# Designing a minibinder for a Cereibacter head decoration protein

The target is a head decoration protein from Cereibacter, or possibly one domain of it.

Target sequence: MAPLIKPPSLGDLVKYELEPNFTRETVTLRAGTAYPLGAVLGLVATGPDAGRFAFAADEAETGETAAAAVLLEPVDATEGERRGTVLRRGPAILSRAELVFDPSLGDESQRAGRIAELTDLGLVVRETA

Starting binder: SEEEEEIERRLRELLREMARELEELGESEEDEERFREVWRRYEREFRELLREREEARRRRRRS

Predicted structure:
């Protein structure tokens, strides 16, 4: 059997967080996907899932293209929508290496754009954090 | 209340100011020292605003 690889932990992702009562929210994740800890999420703007969160994607007719939150626990929503705890705003410092992006964000420029959007929320992303 | 709305506006502005200052820094040794200085300043300002927010919420409950 292959050795187990250590799964990501919240402490690996979040290096500093000023006040969880201010920075965190519980949200609903759109059904159909398993979301890992560190998932970069966008807000669904239109359609039957408006108000839910899903992976921030390159192009989405339902509007979830800008980064709006980072998931703080794994959430398996493959068979139905599920609630999860997210960072909605800073002040916080996040590890760049622990962020997980939707596969549609295939190049670094697209990912950097989402990181800039997280920074605008006060979620400071560091390479060495 | 009008007081709480003003504090919320100031919190949003403070997040943007922090982001702008930190965005300009790299990750060199000199930039790390500057980063910590900037971060500590914003941390103090944030904690003060959050205290004001809690006080404003207590005042509203009495009215």
């Amino acid at each position: 059997m292959a050795p187990l690889i250590k799964p990501p932990s919240l402490g690996d992702l979040v290096k500093y967080e000023l006040e969880p009562n201010f920075t965190r929210e519980t949200v609903t994740l759109r059904a159909g996907t398993a979301y890992p800890l560190g998932a970069v999420l966008g807000l669904v703007a239109t359609g039957p899932d408006a108000g839910r969160f899903a992976f921030a994607a390159d192009e989405a007719e339902t509007g979830e293209t800008a980064a709006a939150a980072v998931l703080l626990e794994p959430v398996d929503a493959t068979e139905g929508e599920r609630r999860g705890t997210v960072l909605r705003r800073g002040p916080a410092i996040l590890s760049r290496a622990e962020l997980v992006f939707d596969p549609s964000l295939g190049d670094e420029s697209q990912r950097a754009g989402r990181i800039a959007e997280l920074t605008d929320l006060g979620l400071v992303v560091r390479e060495t954090a | 209340s009008e007081e709480e709305e003003e504090i919320e506006r100031r919190l949003r502005e403070l997040l943007r100011e922090m982001a702008r200052e930190l965005e300009e820094l790299g990750e060199s040794e000199e930039d790390e020292e500057r980063f910590r200085e900037v971060w500590r300043r914003y941390e103090r300002e944030f904690r003060e605003l959050l205290r004001e927010r809690e006080e404003a919420r207590r005042r509203r409950r009495r009215s």

Every structure and binding effect here is computed, and however plausible it looks, none has been measured.

## The helix ends and the contact with target R126

Let's begin with R60A. Binder R60 sits near the end of the second helix and has no lasting contact with the target. The variant scores level with the starting design. Alanine makes no contact either, so the position seems to lie outside the interface. The starting sequence remains our working design, the one each variant is built on and compared with.

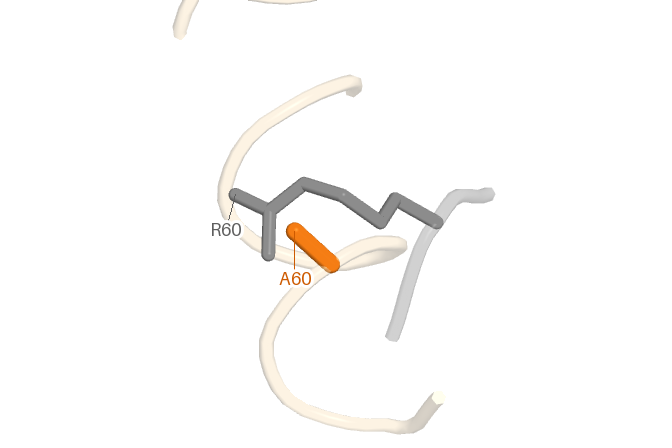
R60A, with no target residue near enough to draw; in these close-ups the old side chain is gray, the new one orange and target residues blue. The close-ups each come from a single predicted structure, whose polar contacts are dashed; the text goes by what most predictions agree on, which may be fewer bonds.

At the other end of the chain, E5A replaces a first-helix glutamate that also stays clear of the target. Predicted binding is essentially unchanged. The alanine is likewise out of contact, and we keep E5.

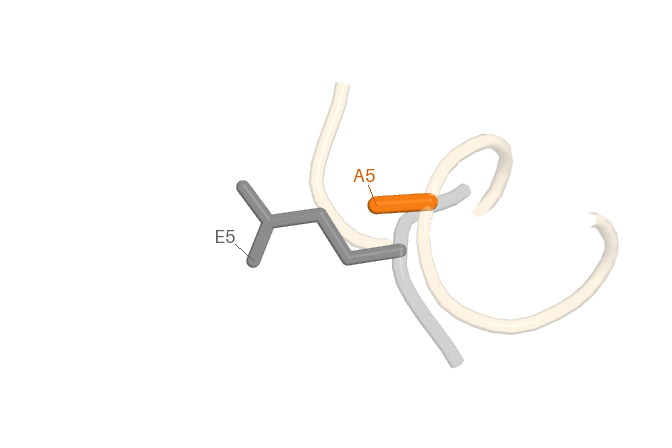
E5A, with no target residue close enough to be shown.

Now take E32H, in the second helix, where the glutamate forms a salt bridge with target R126. In silico, the variant performs about as well as the working design, so E32 stays. The histidine rests against target Y16, and the pose shifts. The backbone at binder E23 and L25 now hydrogen-bonds to R126, while binder L15 and M18 give up some contacts. These gains and losses may roughly cancel.

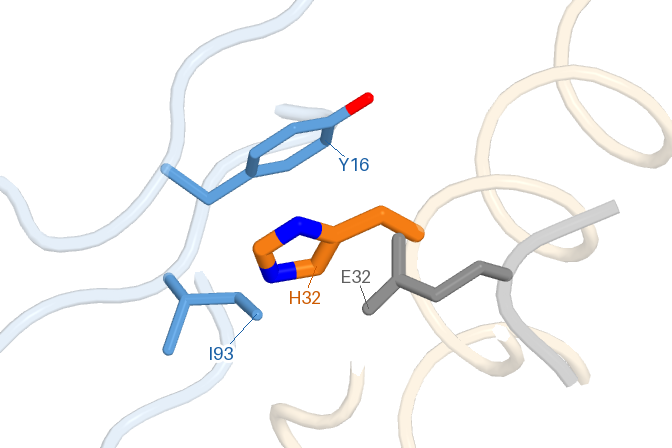
E32H with target Y16 and I93, the old binder laid onto the new pose.

## Polar contacts along the helices and loop

The next variant pairs R16K with E23Q in the first helix. R16 has no regular partner on the target. E23 lies against target T119, close to the negative charge of target D120. The pair is predicted to strengthen binding and becomes the working design. Q23 now hydrogen-bonds to T119, and K16 just grazes D120. An amide keeps glutamate's shape without repelling the nearby aspartate, which is a likely explanation, though we cannot divide the credit between the two mutations.

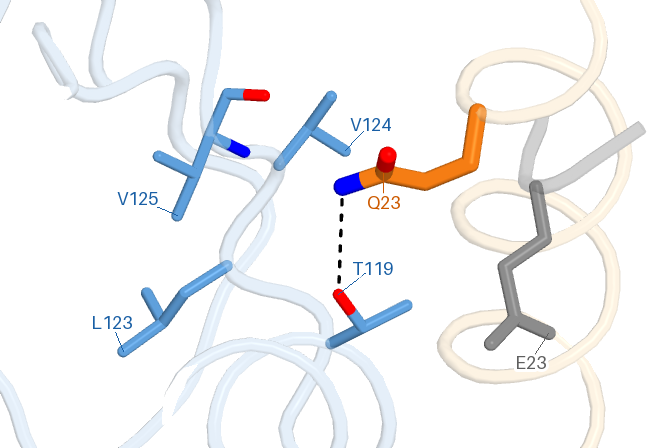
E23Q beside target T119, L123, V124 and V125.

What about L22F with E43K? Binder L22, in the first helix, touches target V124. E43, in the second, hydrogen-bonds to target Y16 and touches target L18. The variant scores about the same, and neither mutation is kept. F22 of the binder still meets V124, and K43 lies against Y16 and L18 without the hydrogen bond. Binder Q23 picks up hydrogen bonds to target D120 and the backbone of A116, which may offset that loss.

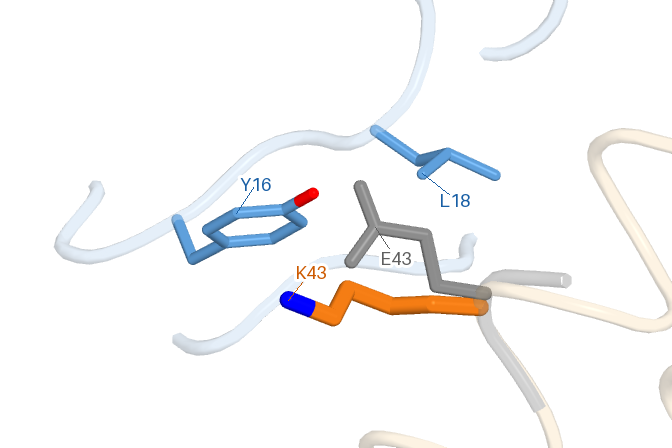
E43K beside target Y16 and L18.

Then come L11E and E27R. Binder L11 rests on target F22. E27, in the loop between the helices, makes a salt bridge with target R126 and hydrogen bonds to the backbone of target E127 and T128. Predicted binding hardly moves, so the working design stands. E11 still touches F22. R27 brings a positive charge close to R126, yet it lies along that residue and retains a hydrogen bond to the E127 backbone. Keeping this attachment may be why the charge reversal is tolerated.

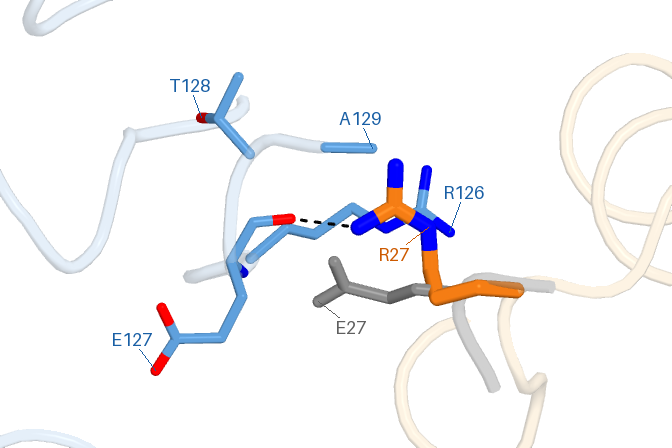
E27R with target R126, E127, T128 and A129.

## Around target F22, P91 and D120

F46Y adds one hydroxyl group to a second-helix ring that sits against target L18 and P91. This variant scores far below the working design and is dropped. The prediction no longer settles on a reliable pose, so we have no new contacts to read. Plausibly the ring fits a snug, nonpolar site, where a hydroxyl finds neither room nor a hydrogen-bond partner.

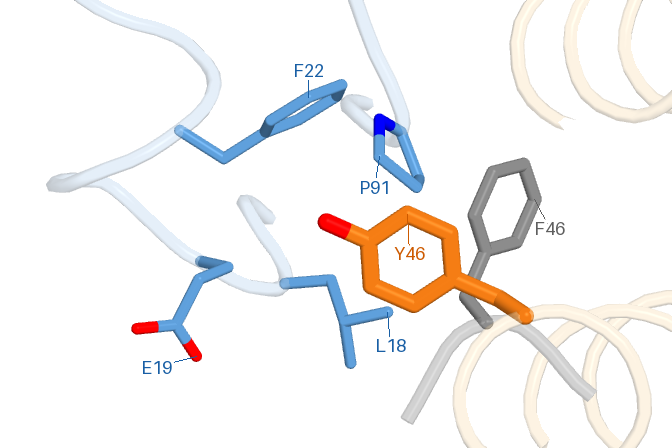
F46Y among target L18, E19, F22 and P91.

R62A takes us out to the binder's tail, where the arginine does not engage the target. It makes no appreciable difference in silico. The alanine is also out of contact, and although a hydrogen bond appears between binder E27 and target T128, it is far from the mutation. We keep R62.

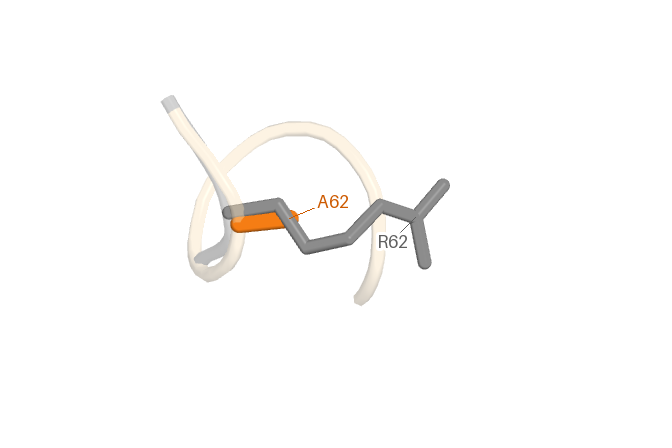
R62A, the old binder laid onto the new pose, with no target residue near enough to draw.

Back in the first helix, E8M changes a glutamate with no consistent target contact. The variant outperforms the working design in silico and takes its place. M8 reaches target F22 and R89, and the hydrogen bond from binder E27 to T128 shows up again. Methionine is long, flexible and nonpolar, so it probably extends the hydrophobic cover that binder L11 and L15 already give the F22 ring.

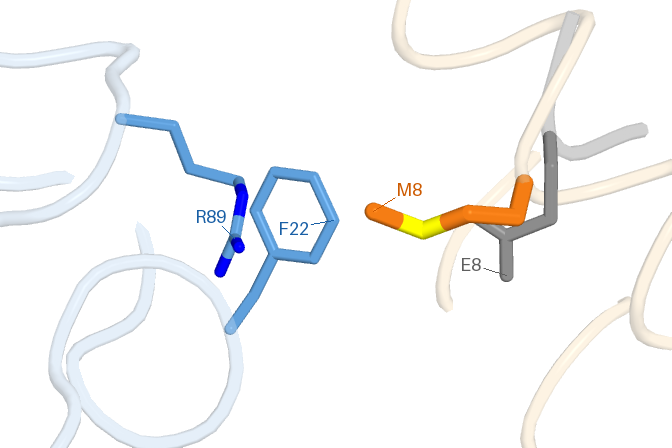
E8M beside target F22 and R89.

With K16I, we replace the lysine that brushes target D120. This mutation is predicted to weaken binding, and K16 stays. Isoleucine loses touch with the target, and gains elsewhere, a salt bridge from binder E27 to R126 and a hydrogen bond from binder R47 to Y16, do not make up the difference. Even a glancing positive charge may help near an aspartate. Isoleucine's branched side chain is also less comfortable in a helix.

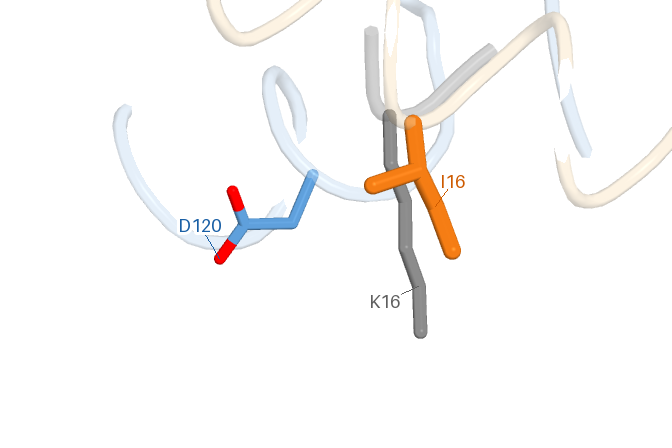
K16I beside target D120.

Next door is L15K. The leucine nestles among target F22, R89, G90, P91, L121 and G122. The variant underperforms badly in silico, so we keep the leucine. K15 touches only L121 and G122, and binder M8 loses its contact with F22. The likely problem is a charge placed in a largely nonpolar hollow, close to the positive R89, where leucine fits with no such cost.

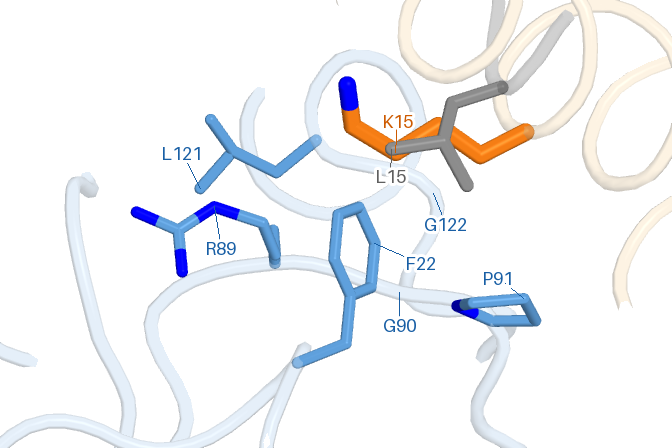
L15K among target F22, R89, G90, P91, L121 and G122.

## The binder loop and the flanking helices

Here is a broader variant: Q23M, E27D, F35L and R53Q. Q23 touches target T119, and E27 lies along target R126 to T128, hydrogen-bonding to E127 and T128. In the second helix, F35 covers target I93, V124 and R126, while R53 skims target F22. The combination is predicted to weaken binding sharply and is set aside.

D27 forms a salt bridge with R126 but loses the hydrogen bonds, perhaps because aspartate is too short. L35 trades V124 for Y16, M23 touches T119 and V124, and Q53 makes no contact. Binder L15, M18 and A19 each lose ground too. The loop is a suspect, but no single mutation can be blamed.

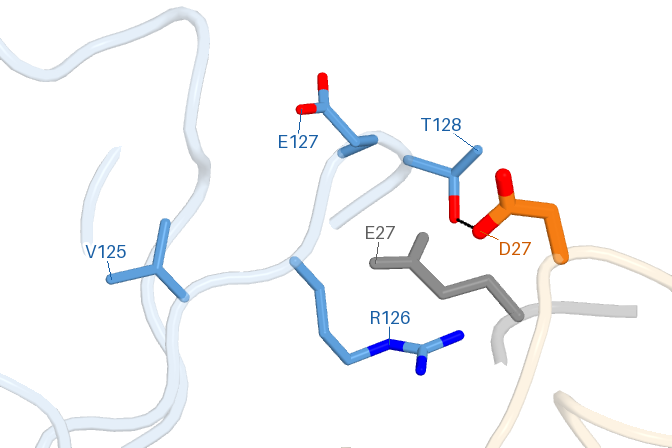
E27D with target V125, R126, E127 and T128.

R53V changes that same arginine alone, the one at the fringe of target F22. It scores on a par with the working design and is not adopted. Valine does not reach the target, and a few other contacts fade, including binder L50 with F22. The arginine's light touch appears to contribute little.

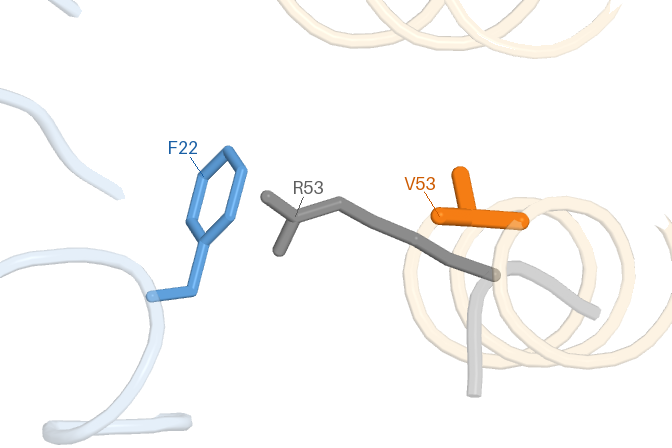
R53V near target F22.

Now consider A19L with E27Y. The small A19 faces target T119, and E27 holds the loop against target R126 to T128. The result falls far below the working design in silico, and both mutations are discarded. L19 touches target G122 instead, while Y27 moves to T119 and V124 and leaves the loop's hydrogen bonds behind. Binder E29 gains a salt bridge with R126, but L15, M18 and Q23 lose contacts. Crowding at 19, a detached loop, or both could be responsible.

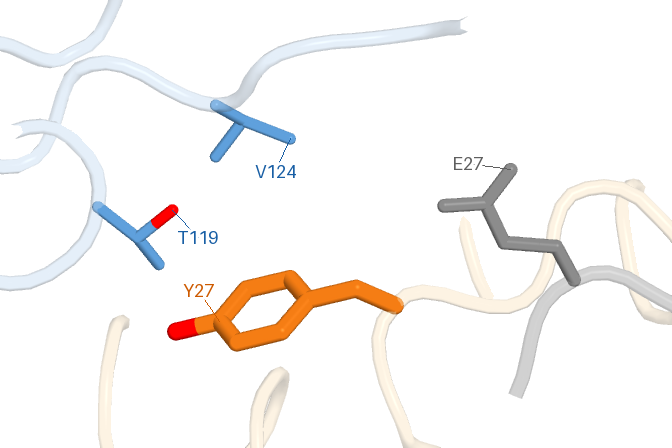
E27Y with target T119 and V124, the old binder laid onto the new pose.

The next variant combines L22A, E27L, E32L and R47M. L22 lightly touches target V124, E27 makes its loop hydrogen bonds, E32 pairs with target R126, and R47 rests on target L18. Predicted binding is much weaker, and the working design is unchanged. No dependable pose emerges. Removing both acidic side chains near R126 may leave that polar region without partners, though the other two mutations could also contribute.

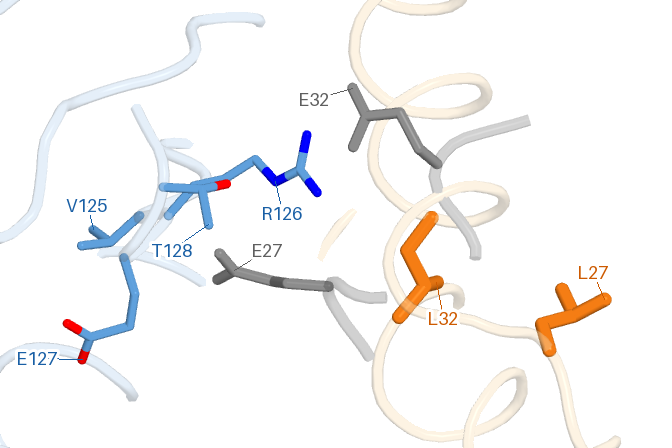
E27L and E32L with target V125, R126, E127 and T128, the variant laid onto the earlier design's pose.

## The faces toward target T119 and Y16

A19G removes the methyl group that touches target T119. This variant scores above the working design, and we carry it forward. G19 only brushes T119, while the neighboring binder R20 gains a salt bridge with target D120. Glycine usually destabilizes a helix, but here the missing side chain may let the helix settle more comfortably against the target. That reading also fits the poor showing of the variant containing A19L.

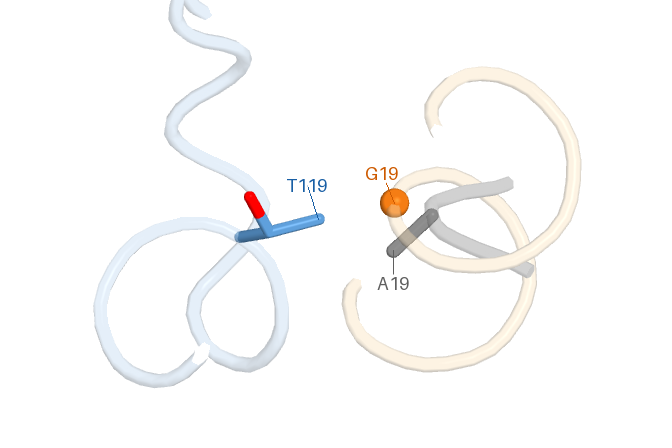
A19G beside target T119.

We return to E5A in this new background, where the glutamate still has no target partner. Once again, predicted binding holds steady. The alanine touches nothing on the target, and E5 is retained.

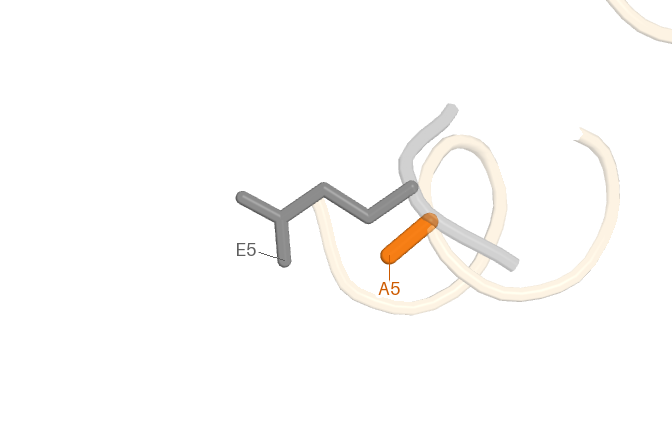
E5A in the updated binder, with no target residue close enough to appear.

Now M18E, R20N, E27M and R47F arrive together. Binder M18 lies on target P91 and G122, R20 pairs with target D120, E27 bonds to target E127 and T128, and R47 touches target L18. The variant underperforms by a wide margin in silico and is dropped. Its pose is too uncertain to interpret. A charge against proline, a lost salt bridge and lost loop hydrogen bonds are all possible causes, and we cannot separate them.

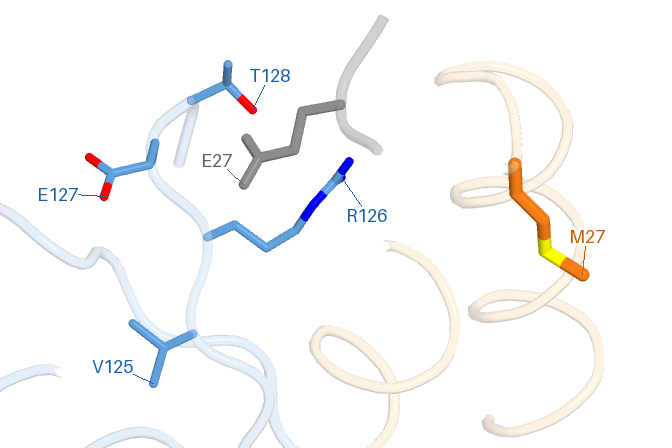
E27M with target V125, R126, E127 and T128, the variant laid onto the earlier design's pose.

In the second helix, we try W39L, E45Q, R53L and E54A. The tryptophan spans target Y16, P91, A92 and I93. R53 just reaches target F22, and E45 and E54 have no stable contacts. Together, these mutations are predicted to strengthen binding, and all four enter the working design.

L39 touches only Y16, and the other new residues stay off the target. Binder E43 now leans on Y16 as well, but M8 loses R89, F35 loses V124, and the salt bridge between R20 and D120 disappears. The contacts do not explain this gain, and no one mutation can claim it.

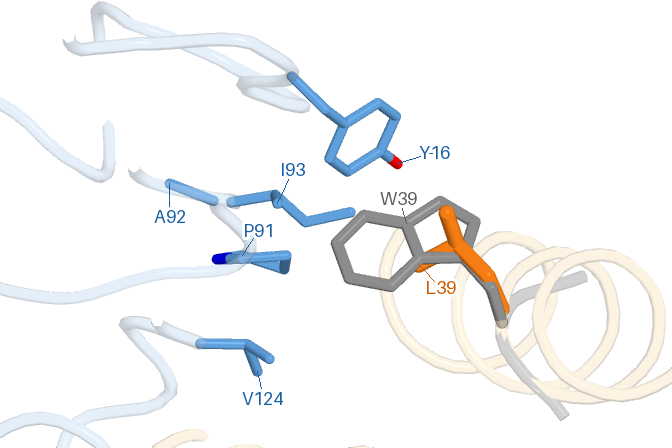
W39L with target Y16, P91, A92, I93 and V124.

## The assembled interface

That variant is the best overall. It carries E8M, R16K, A19G, E23Q, W39L, E45Q, R53L and E54A, scores far above the starting design, and has a confidently predicted interface.

Final binder: SEEEEEIMRRLRELLKEMGRELQELGESEEDEERFREVLRRYERQFRELLRELAEARRRRRRS

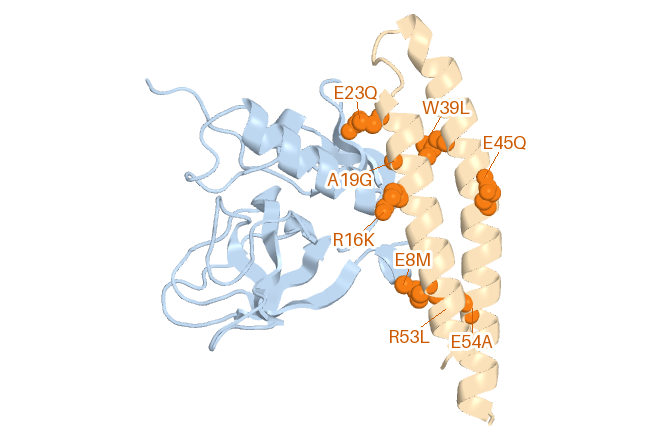
The whole final complex, with the target pale blue, the binder pale orange and the side chains that differ from the start as orange spheres.

So what does this target want? The predictions favor a nonpolar center. Binder L15 fills the hollow around target F22 and P91, and F46 lies against target L18 and P91. A lysine at 15 or a tyrosine at 46 is enough to weaken predicted binding greatly. Methionine at 8 extends the cover over F22 alongside L11 and L50. M18, L22, F35 and L39 complete the hydrophobic surface, though their individual contributions are not isolated.

Near target T119 and D120, the predictions favor glycine at binder position 19, lysine over isoleucine at 16, and, in company with that lysine, neutral glutamine over glutamate at 23.

In the loop, they favor a long polar side chain at 27 that can hydrogen-bond to the target backbone at E127. Glutamate does this, and arginine is tolerated. Every variant with a shorter or more hydrophobic residue there scores far lower, although each carries other mutations too. The polar contacts from binder E32 to target R126 and from binder E43 to target Y16 look replaceable, and alanine at binder positions 5, 60 or 62 leaves predicted binding where it was.